# Designing an antibody Fv against a Stomatobaculum ferritin/DPS domain protein

The binder covered a helical surface on a ferritin/DPS domain-containing protein from Stomatobaculum, where an exposed methionine and small hydrophobic patches lay among many acidic side chains and a few basic ones. All structures and outcomes here were computational predictions, untested by experiment.

Target sequence: MHRREKDGLRRFLLELKEERLAVAEAAHSGASCDIGHIKELREVLKQIKDVGEHKFEACPESERYLNAADHTEEELAVMEDSVDLLDEASHLAAAGAGNENLFEINELLMEVTENLWALL

Starting Fv: VH: EVQLVQSGAEVKKPGASVKVSCKASGYISRSPYIHWVRQAPGQGLEWIGGIELFDGDTIYRRKFQGRVTMTADTSTSTVYMELSSLRSEDTAVYYCARDLLNILKYWGQGTLVTVSS VL: DVQVTQSPSSLSASVGDRVTITCRSSQSLEDSDGYNLLSWYLHKPGKAPQLLIYEDGLRASGVPDRFSGSGSGTDFTLTISSLQPEDFATYYCMQYLSGPYTFGQGTKVEIK

Here is the predicted structure of the unmutated complex.
């Protein structure tokens, strides 16, 4: 992975960590969690995953994480798996955020973190 | 859904070796750490070591250094733990577990290894 | 190596009792980000261990809310607020600050 791509992924991981901690705090306190941010993170990661420049300009969030990307097949597979996890987390959040859903969402965000960390 | 399926029970004589397998399925991470933990009769849980599936990096507890070897076959998503120079005190149920940010969330069903003369 | 020691080694309690198990570490388990890297597991004979609590008292998904974890640094506590018949098990803490990961010796909870 190119150095600038790794810097963008590190910034994405910081945003992801903040979201996971917010979800965990909400689970502890019984508060609600804004599912819009998880959906936004999923869309940013989808843009990072796409090979080639034509998708880069479709989402303002992706400009903060990547300038240009060439990804190996293995890196793309890890990112695809992570997009699927964020999609599942987003679906759980939309299905009615009971407290148990927040704990499961937190664990899904932990899985994404582990996956993307493996790329660094 | 993540599943870890281990090989069946083994009976071995002292001095022999045993190789236990742990096949991961239904998971979406490409580079999990797989840990091995055992419980001897009447004893607590004991961490043996771990292996990163993707690159094969291993860490062994010092007590087992020199007797344990962990390997991985990424094409089948299977890890192996081989314990050599078996003694009666190595009789235990051996578990594999998948790491998730250093917690052991997913566990195999366990493999009983009996070492008897 | 980091050592963790549990107390008590065993206890007997009735259904509905509040149960408290402690875990003490030989050194602080706080990482550079301020998280305490201690987890709690439940283990029943013939079954795989089950994760209960991790990272500053977070419950694993599917774990009943009668289980709670607290503590920081070197002293940690697992509490079962109202003991149920299915809570008869041995409980372990595990430190994961550094390898080798180490378990406490276990606390057997027996139902009267």
């Amino acid at each position: 992975m190119h150095r600038r791509e790794k810097d963008g992924l590190r910034r994405f991981l910081l945003e992801l960590k903040e979201e996971r901690l917010a979800v965990a705090e909400a689970a502890h306190s019984g508060a609600s969690c804004d599912i819009g941010h998880i959906k936004e993170l999923r869309e940013v990661l989808k843009q990072i995953k796409d090979v080639g420049e034509h998708k880069f300009e479709a989402c303002p969030e992706s400009e903060r994480y990547l300038n240009a990307a060439d990804h190996t097949e293995e890196e793309l597979a890890v990112m695809e798996d992570s997009v699927d996890l964020l999609d599942e987390a987003s679906h759980l959040a939309a299905a009615g955020a009971g407290n148990e859903n927040l704990f499961e969402i937190n664990e899904l965000l932990m899985e994404v973190t582990e996956n993307l960390w493996a790329l660094l | 859904e993540v599943q870890l399926v281990q090989s069946g029970a083994e009976v071995k004589k002292p001095g022999a070796s045993v190789k236990v397998s742990c096949k991961a399925s239904g998971y979406i991470s490409r580079s999990p750490y797989i840990h091995w933990v055992r419980q001897a009769p009447g004893q607590g849980l004991e961490w043996i070591g771990g292996i990163e599936l993707f690159d094969g990096d291993t860490i062994y507890r010092r007590k087992f250094q020199g007797r344990v070897t962990m390997t991985a076959d990424t094409s089948t998503s299977t890890v192996y733990m081989e314990l050599s120079s078996l003694r009666s005190e190595d009789t235990a149920v051996y578990y594999c577990a998948r790491d998730l940010l250093n917690i052991l969330k997913y566990w195999g069903q366990g493999t009983l290894v009996t070492v008897s003369s | 190596d980091v050592q963790v020691t549990q107390s008590p080694s065993s206890l007997s309690a009735s259904v509905g009792d509040r149960v408290t198990i402690t875990c003490r570490s030989s050194q602080s388990l706080e990482d550079s980000d301020g998280y305490n890297l201690l987890s709690w597991y439940l283990h029943k004979p013939g079954k795989a261990p089950q994760l209960l609590i991790y990272e500053d008292g977070l419950r694993a998904s599917g774990v009943p809310d009668r289980f709670s974890g607290s503590g920081s640094g070197t002293d940690f506590t697992l509490t079962i607020s109202s003991l149920q018949p299915e809570d008869f098990a041995t409980y372990y803490c595990m430190q994961y600050l550094s390898g080798p990961y180490t378990f406490g010796q276990g606390t057997k909870v027996e139902i009267k």

HC and LC mark the binder's heavy and light chains, each numbered sequentially rather than by an antibody scheme. At the start, HC Leu100, Leu101 and Ile103 in CDR-H3 gathered around target Met110, while HC Arg98 and Lys105 paired with nearby glutamates. The light chain extended the footprint to target Lys17, Arg20 and Phe103. Each step was made from, and compared with, the best design so far, called the baseline.

## 1. HC Y106N/LC A60R

With HC Y106N/LC A60R, the design ranked higher and became the baseline. In CDR-H3, HC Tyr106 had grazed target Glu111, whereas asparagine made no lasting contact. LC position 60 in CDR-L2 only brushed target Glu107 before and after.

The benefit may have been indirect: HC Tyr27 gained a hydrogen bond to target Asn115 and HC Lys105 a salt bridge to target Glu111, although some contacts with target Glu107 were lost. Neither change was tested alone.

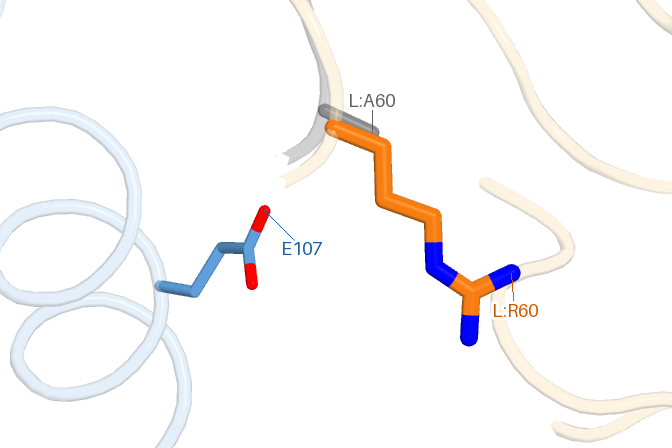
LC A60R beside target Glu107, with the old side chain in gray, the new one in orange and the target in blue. These views use one predicted model apiece and draw its polar contacts as dashes; some don't hold up in repeat predictions, and the text doesn't count them.

## 2. HC L100F/LC D33G

HC L100F/LC D33G ranked far lower and was dropped. HC Leu100 had nestled against target Met110, Glu111 and Glu114, and LC Asp33 in CDR-L1 had formed a salt bridge with target Lys17. The variant could not be placed reliably, so its contacts were unknown. A rigid ring may have crowded the leucine's site, and glycine had no charge to offer the lysine. Either could have been responsible.

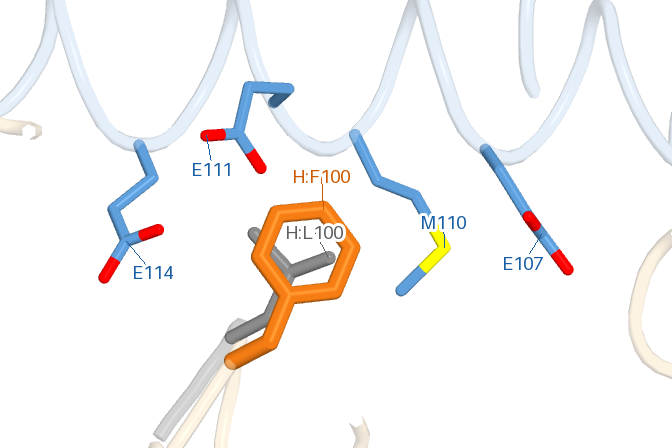
HC L100F with target Glu107, Met110, Glu111 and Glu114.

## 3. HC D55K/LC Y35I

The modelled interface improved with HC D55K/LC Y35I, and both changes were carried forward. In CDR-L1, LC Ile35 rested on target Leu21, as the tyrosine had. HC position 55 in CDR-H2 had no stable contact in either form, so contacts did not explain the gain. Lysine may have suited the target's overall acidity, or isoleucine may have fitted the leucine more neatly.

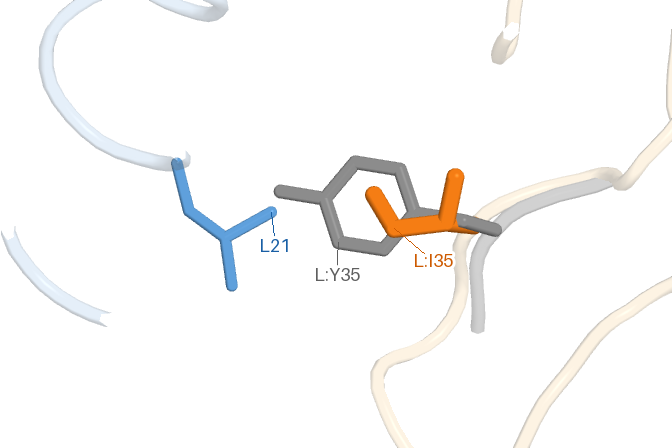
LC Y35I next to target Leu21.

## 4. HC D57E/LC Y101R

HC D57E/LC Y101R left the ranking essentially unchanged, and the baseline stood. Neither position, in CDR-H2 and CDR-L3 respectively, engaged the target consistently before or after. Adding positive charge away from the interface was apparently not enough to help.

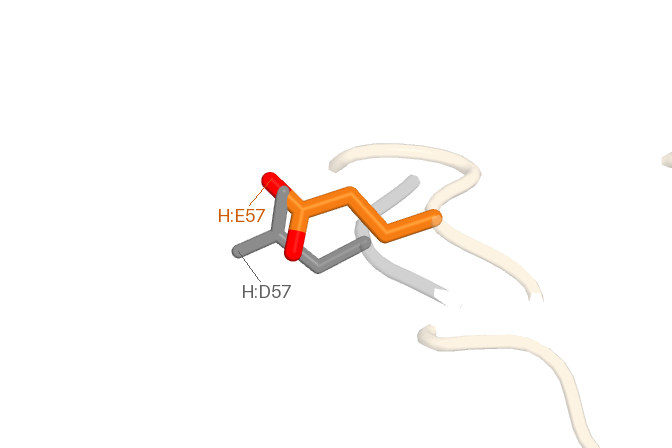
HC D57E, with no target residue near enough to be shown.

## 5. HC D99Q/LC G57K

The HC D99Q/LC G57K variant outperformed the baseline in silico and replaced it. HC Asp99 in CDR-H3 had held a negative charge near target Glu114, and the neutral glutamine merely skimmed that residue. In CDR-L2, LC Gly57 had hardly reached target His28, whereas lysine lay against it and formed a salt bridge with target Glu25.

Nearby, LC Asp56 and Leu58 let go of target His28, and LC Ser61 replaced LC Leu58 against target Phe103. Relieved repulsion and the new charge pair were both plausible causes, but their shares could not be separated.

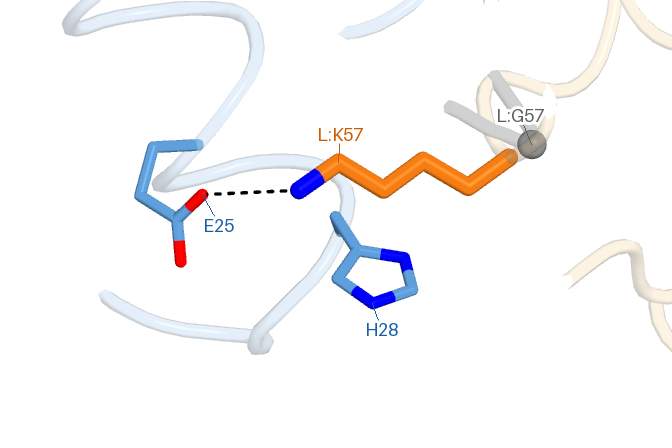
LC G57K with target Glu25 and His28.

## 6. HC K105F/LC L58F

HC K105F/LC L58F ranked about level with the baseline and was not kept. HC position 105 traded salt bridges with target Glu107 and Glu111 for packing against Glu107 and Met110, while HC Ile103 lost its hold on that methionine. In CDR-L2, LC Leu58 had touched target Ala24, and phenylalanine also reached Glu25 and His28. The added packing may have offset the lost interactions.

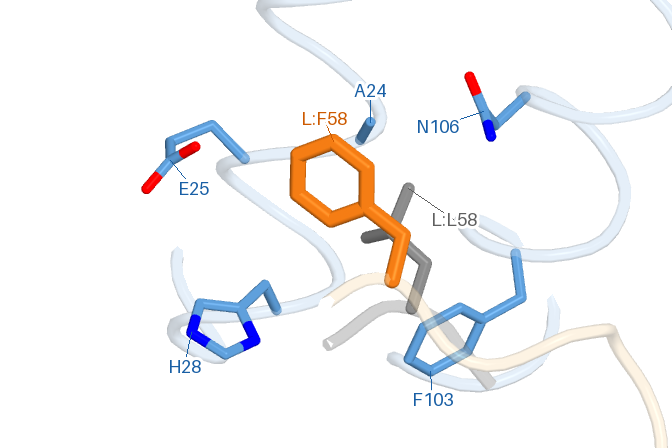
LC L58F among target Ala24, Glu25, His28, Phe103 and Asn106.

## 7. HC S31T/LC L58F

The modelled interface deteriorated under HC S31T/LC L58F, so the baseline stayed. In CDR-H1, HC Thr31 met target Ala118, where serine had made no regular contact, and LC Phe58 again spread across target Ala24, Glu25 and His28. LC Lys57 gained a backbone hydrogen bond to target His28, but LC Arg59 lost its salt bridge with target Glu100. That loss perhaps outweighed the additions.

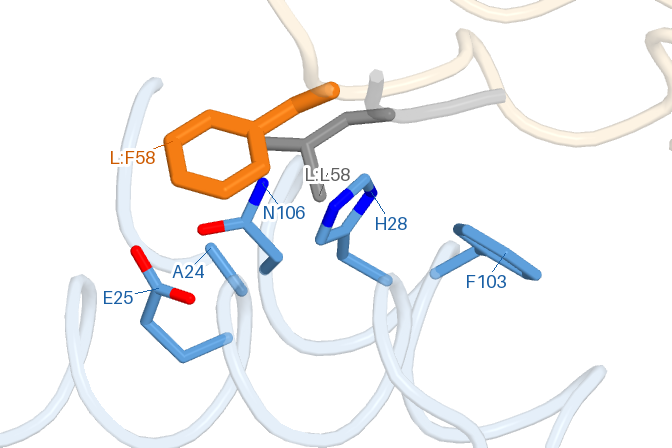
LC L58F and target Ala24, Glu25, His28, Phe103 and Asn106.

## 8. HC R30I/LC Y101R

HC R30I/LC Y101R made no clear difference to the ranking and was set aside. HC Arg30 in CDR-H1 had leaned on target Glu74 and Val78, and isoleucine kept only the valine. Nearby, HC Tyr27 picked up target Leu85 and HC Ser29 met target Asn115. LC Arg101 again found no partner. The baseline's HC Arg30 had no salt bridge to lose, which may explain why a hydrophobic replacement was tolerated.

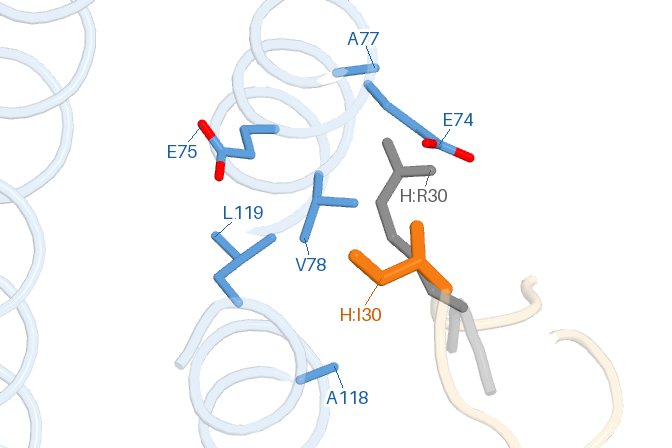
HC R30I with target Glu74, Glu75, Ala77, Val78, Ala118 and Leu119.

## 9. HC R30I/HC S31T

Combining HC R30I/HC S31T roughly matched the baseline, which was retained. HC Ile30 covered target Glu74 and Val78 just as arginine had, and HC Thr31, like serine, made no persistent contact. Both changes from step 7 had now been tolerated in other pairings, suggesting that their effects depended on context.

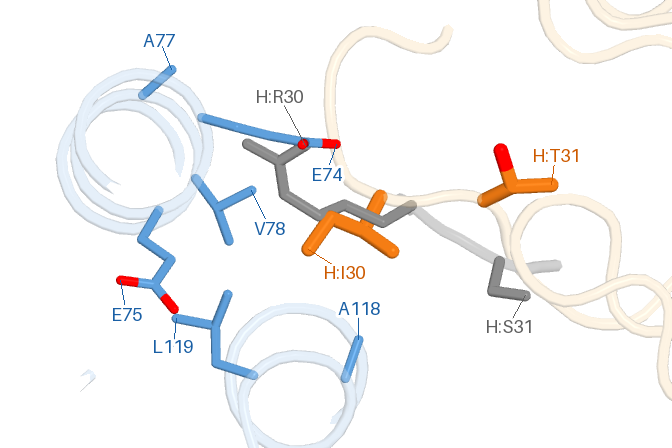
HC R30I/HC S31T near target residues including Glu74, Val78 and Ala118.

## 10. HC R30I/HC K105D

HC R30I/HC K105D underperformed in silico and was discarded. HC position 30 shifted from target Glu74 and Val78 to Ala118. Aspartate at HC position 105 gave up the lysine's salt bridges to target Glu107 and Glu111 and put a like charge beside the latter. Since HC R30I had been tolerated in steps 8 and 9, the charge reversal was the likelier cause.

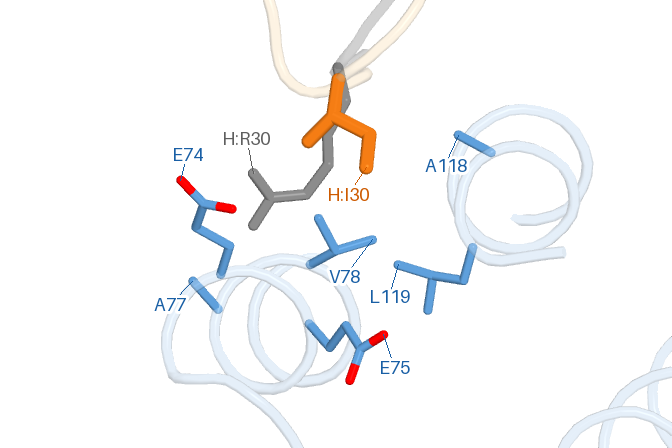
HC R30I and the target surface around Glu74, Val78 and Ala118.

## 11. HC R30K/HC L100H

With HC R30K/HC L100H, the design ranked lower, and neither change was kept. HC Lys30 left target Glu74 and Val78 for Asn115 and a salt bridge with Asp81. HC His100 stayed on target Met110 and Glu111, hydrogen bonding to the latter, but lacked the leucine's contact with Glu114.

Other pairings disappeared: HC Ile103 with target Met110, LC Ser61 with target Phe103, and the bridge from HC Lys105 to target Glu111. The new polar bonds seemingly failed to compensate for a disturbed core, though neither change was isolated.

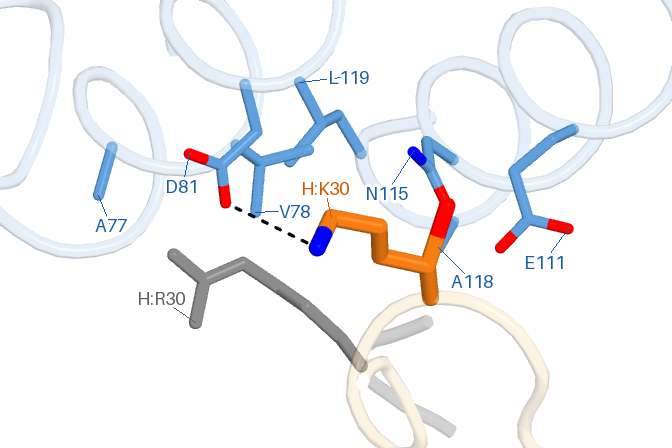
HC R30K with target residues including Val78, Asp81 and Asn115.

## 12. HC L100Y/LC E55Y

HC L100Y/LC E55Y underperformed by a wide margin in silico and was rejected. No dependable binding arrangement emerged. The changes removed both the leucine seated against target Met110, Glu111 and Glu114 and the CDR-L2 glutamate paired with target Arg20. As in step 2, an aromatic ring at HC position 100 coincided with the removal of a salt-bridging acid, so crowding and lost attraction were both possible explanations.

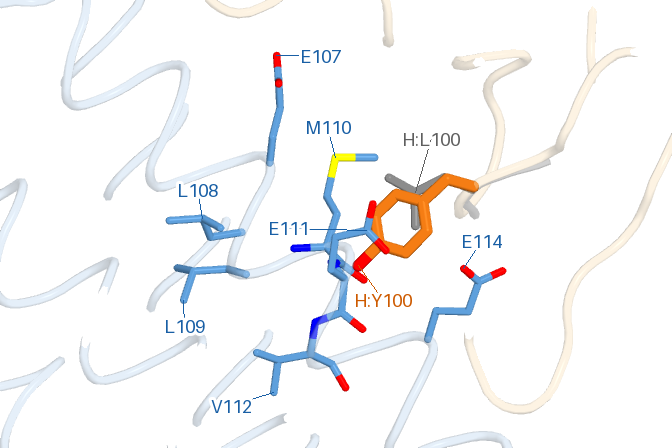
HC L100Y, overlaid on the baseline pose, with target residues including Met110, Glu111 and Glu114.

## 13. HC L101M/LC R60K

The ranking held steady with HC L101M/LC R60K, leaving the baseline in place. HC Met101 preserved the leucine's packing with target Met110 and Thr113, and met Glu114 through a backbone hydrogen bond instead. LC Lys60 only brushed target Glu107, like the arginine, while LC Ser61 gained a hydrogen bond to that glutamate. These conservative changes appeared to do much the same job as the originals.

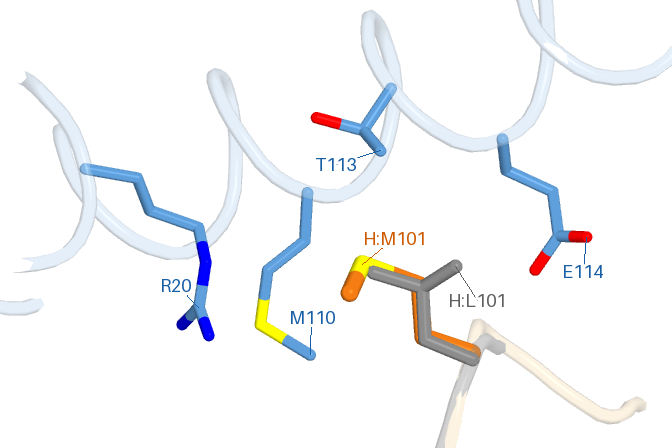
HC L101M with target Arg20, Met110, Thr113 and Glu114.

## 14. HC I28G/HC R30I

HC I28G/HC R30I performed on a par with the baseline and was not adopted. In CDR-H1, HC Ile28 had made only glancing contact with target Asn115, and glycine skimmed Val78 and Asn115. HC Ile30 kept target Glu74 and exchanged Val78 for Ala118 and Leu119, while HC Ser29 gained a backbone hydrogen bond to target Asn115. This loop seemed to have several comparable ways to settle.

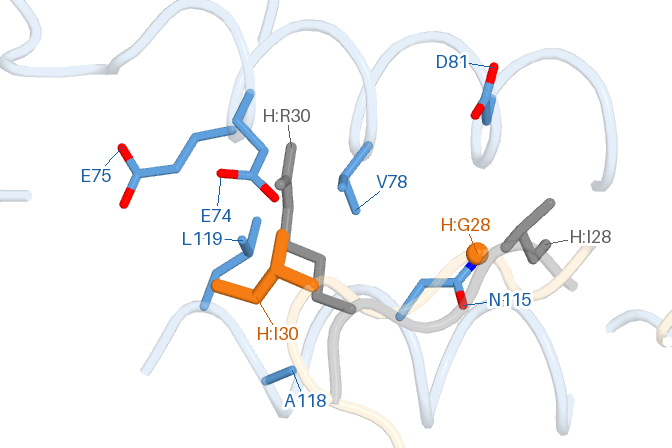
HC I28G/HC R30I near target Glu74, Val78, Asn115, Ala118 and Leu119.

## 15. HC F54L/LC L97Y

HC F54L/LC L97Y ranked about the same, so the baseline remained. In CDR-H2, HC Leu54 just reached target Glu74, where the baseline's phenylalanine had no stable contact. LC position 97 in CDR-L3 stayed unengaged, although LC Asp33 gained a contact with target Leu21. Both changed positions were probably too peripheral to matter much.

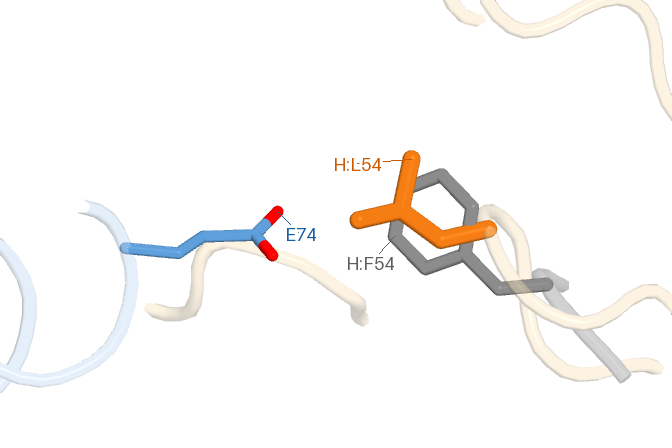
HC F54L beside target Glu74.

## The resulting design

The best design came from step 5 and carried HC D55K/D99Q/Y106N and LC Y35I/G57K/A60R. It ranked far higher than the start, and its interface was predicted with confidence.

Final Fv: VH: EVQLVQSGAEVKKPGASVKVSCKASGYISRSPYIHWVRQAPGQGLEWIGGIELFKGDTIYRRKFQGRVTMTADTSTSTVYMELSSLRSEDTAVYYCARQLLNILKNWGQGTLVTVSS VL: DVQVTQSPSSLSASVGDRVTITCRSSQSLEDSDGINLLSWYLHKPGKAPQLLIYEDKLRRSGVPDRFSGSGSGTDFTLTISSLQPEDFATYYCMQYLSGPYTFGQGTKVEIK

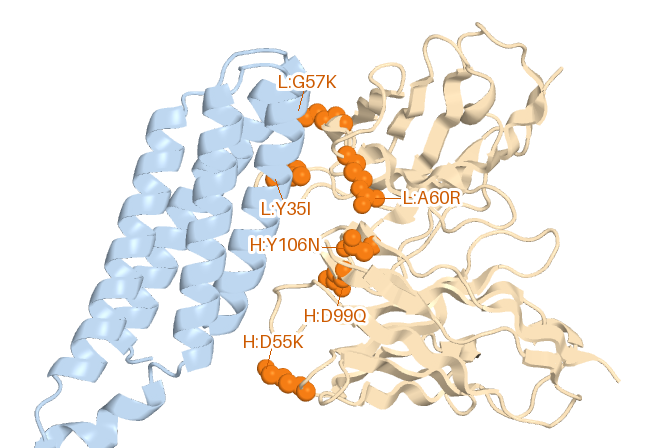
The whole final complex, with the target in pale blue, the binder in pale orange and side chains that differ from the start as orange spheres.

## What the predictions favored

The predictions favored an aliphatic core of HC Leu100, Leu101 and Ile103 around target Met110, joined by LC Tyr54, which also hydrogen bonded to target Asn106. Methionine was tolerated at HC position 101. Further out, LC Ile35 and Leu58 covered target Leu21 and Ala24, and LC Ser61 lay against target Phe103.

Around that core, they favored complementary charges: HC Arg98 facing target Glu111, HC Lys105 facing Glu107 and Glu111, LC Lys57 facing Glu25, and LC Arg59 facing Glu100. The acidic LC Asp33 and Glu55 answered target Lys17 and Arg20. CDR-H1 and the peripheral loops allowed more variety.

Because changes came in pairs, the cautions remained inferences. The predictions argued against acids at HC positions 99 and 105, against removing the light chain's salt-bridging acids, and against ring-bearing side chains at HC position 100, where every variant tried ranked lower.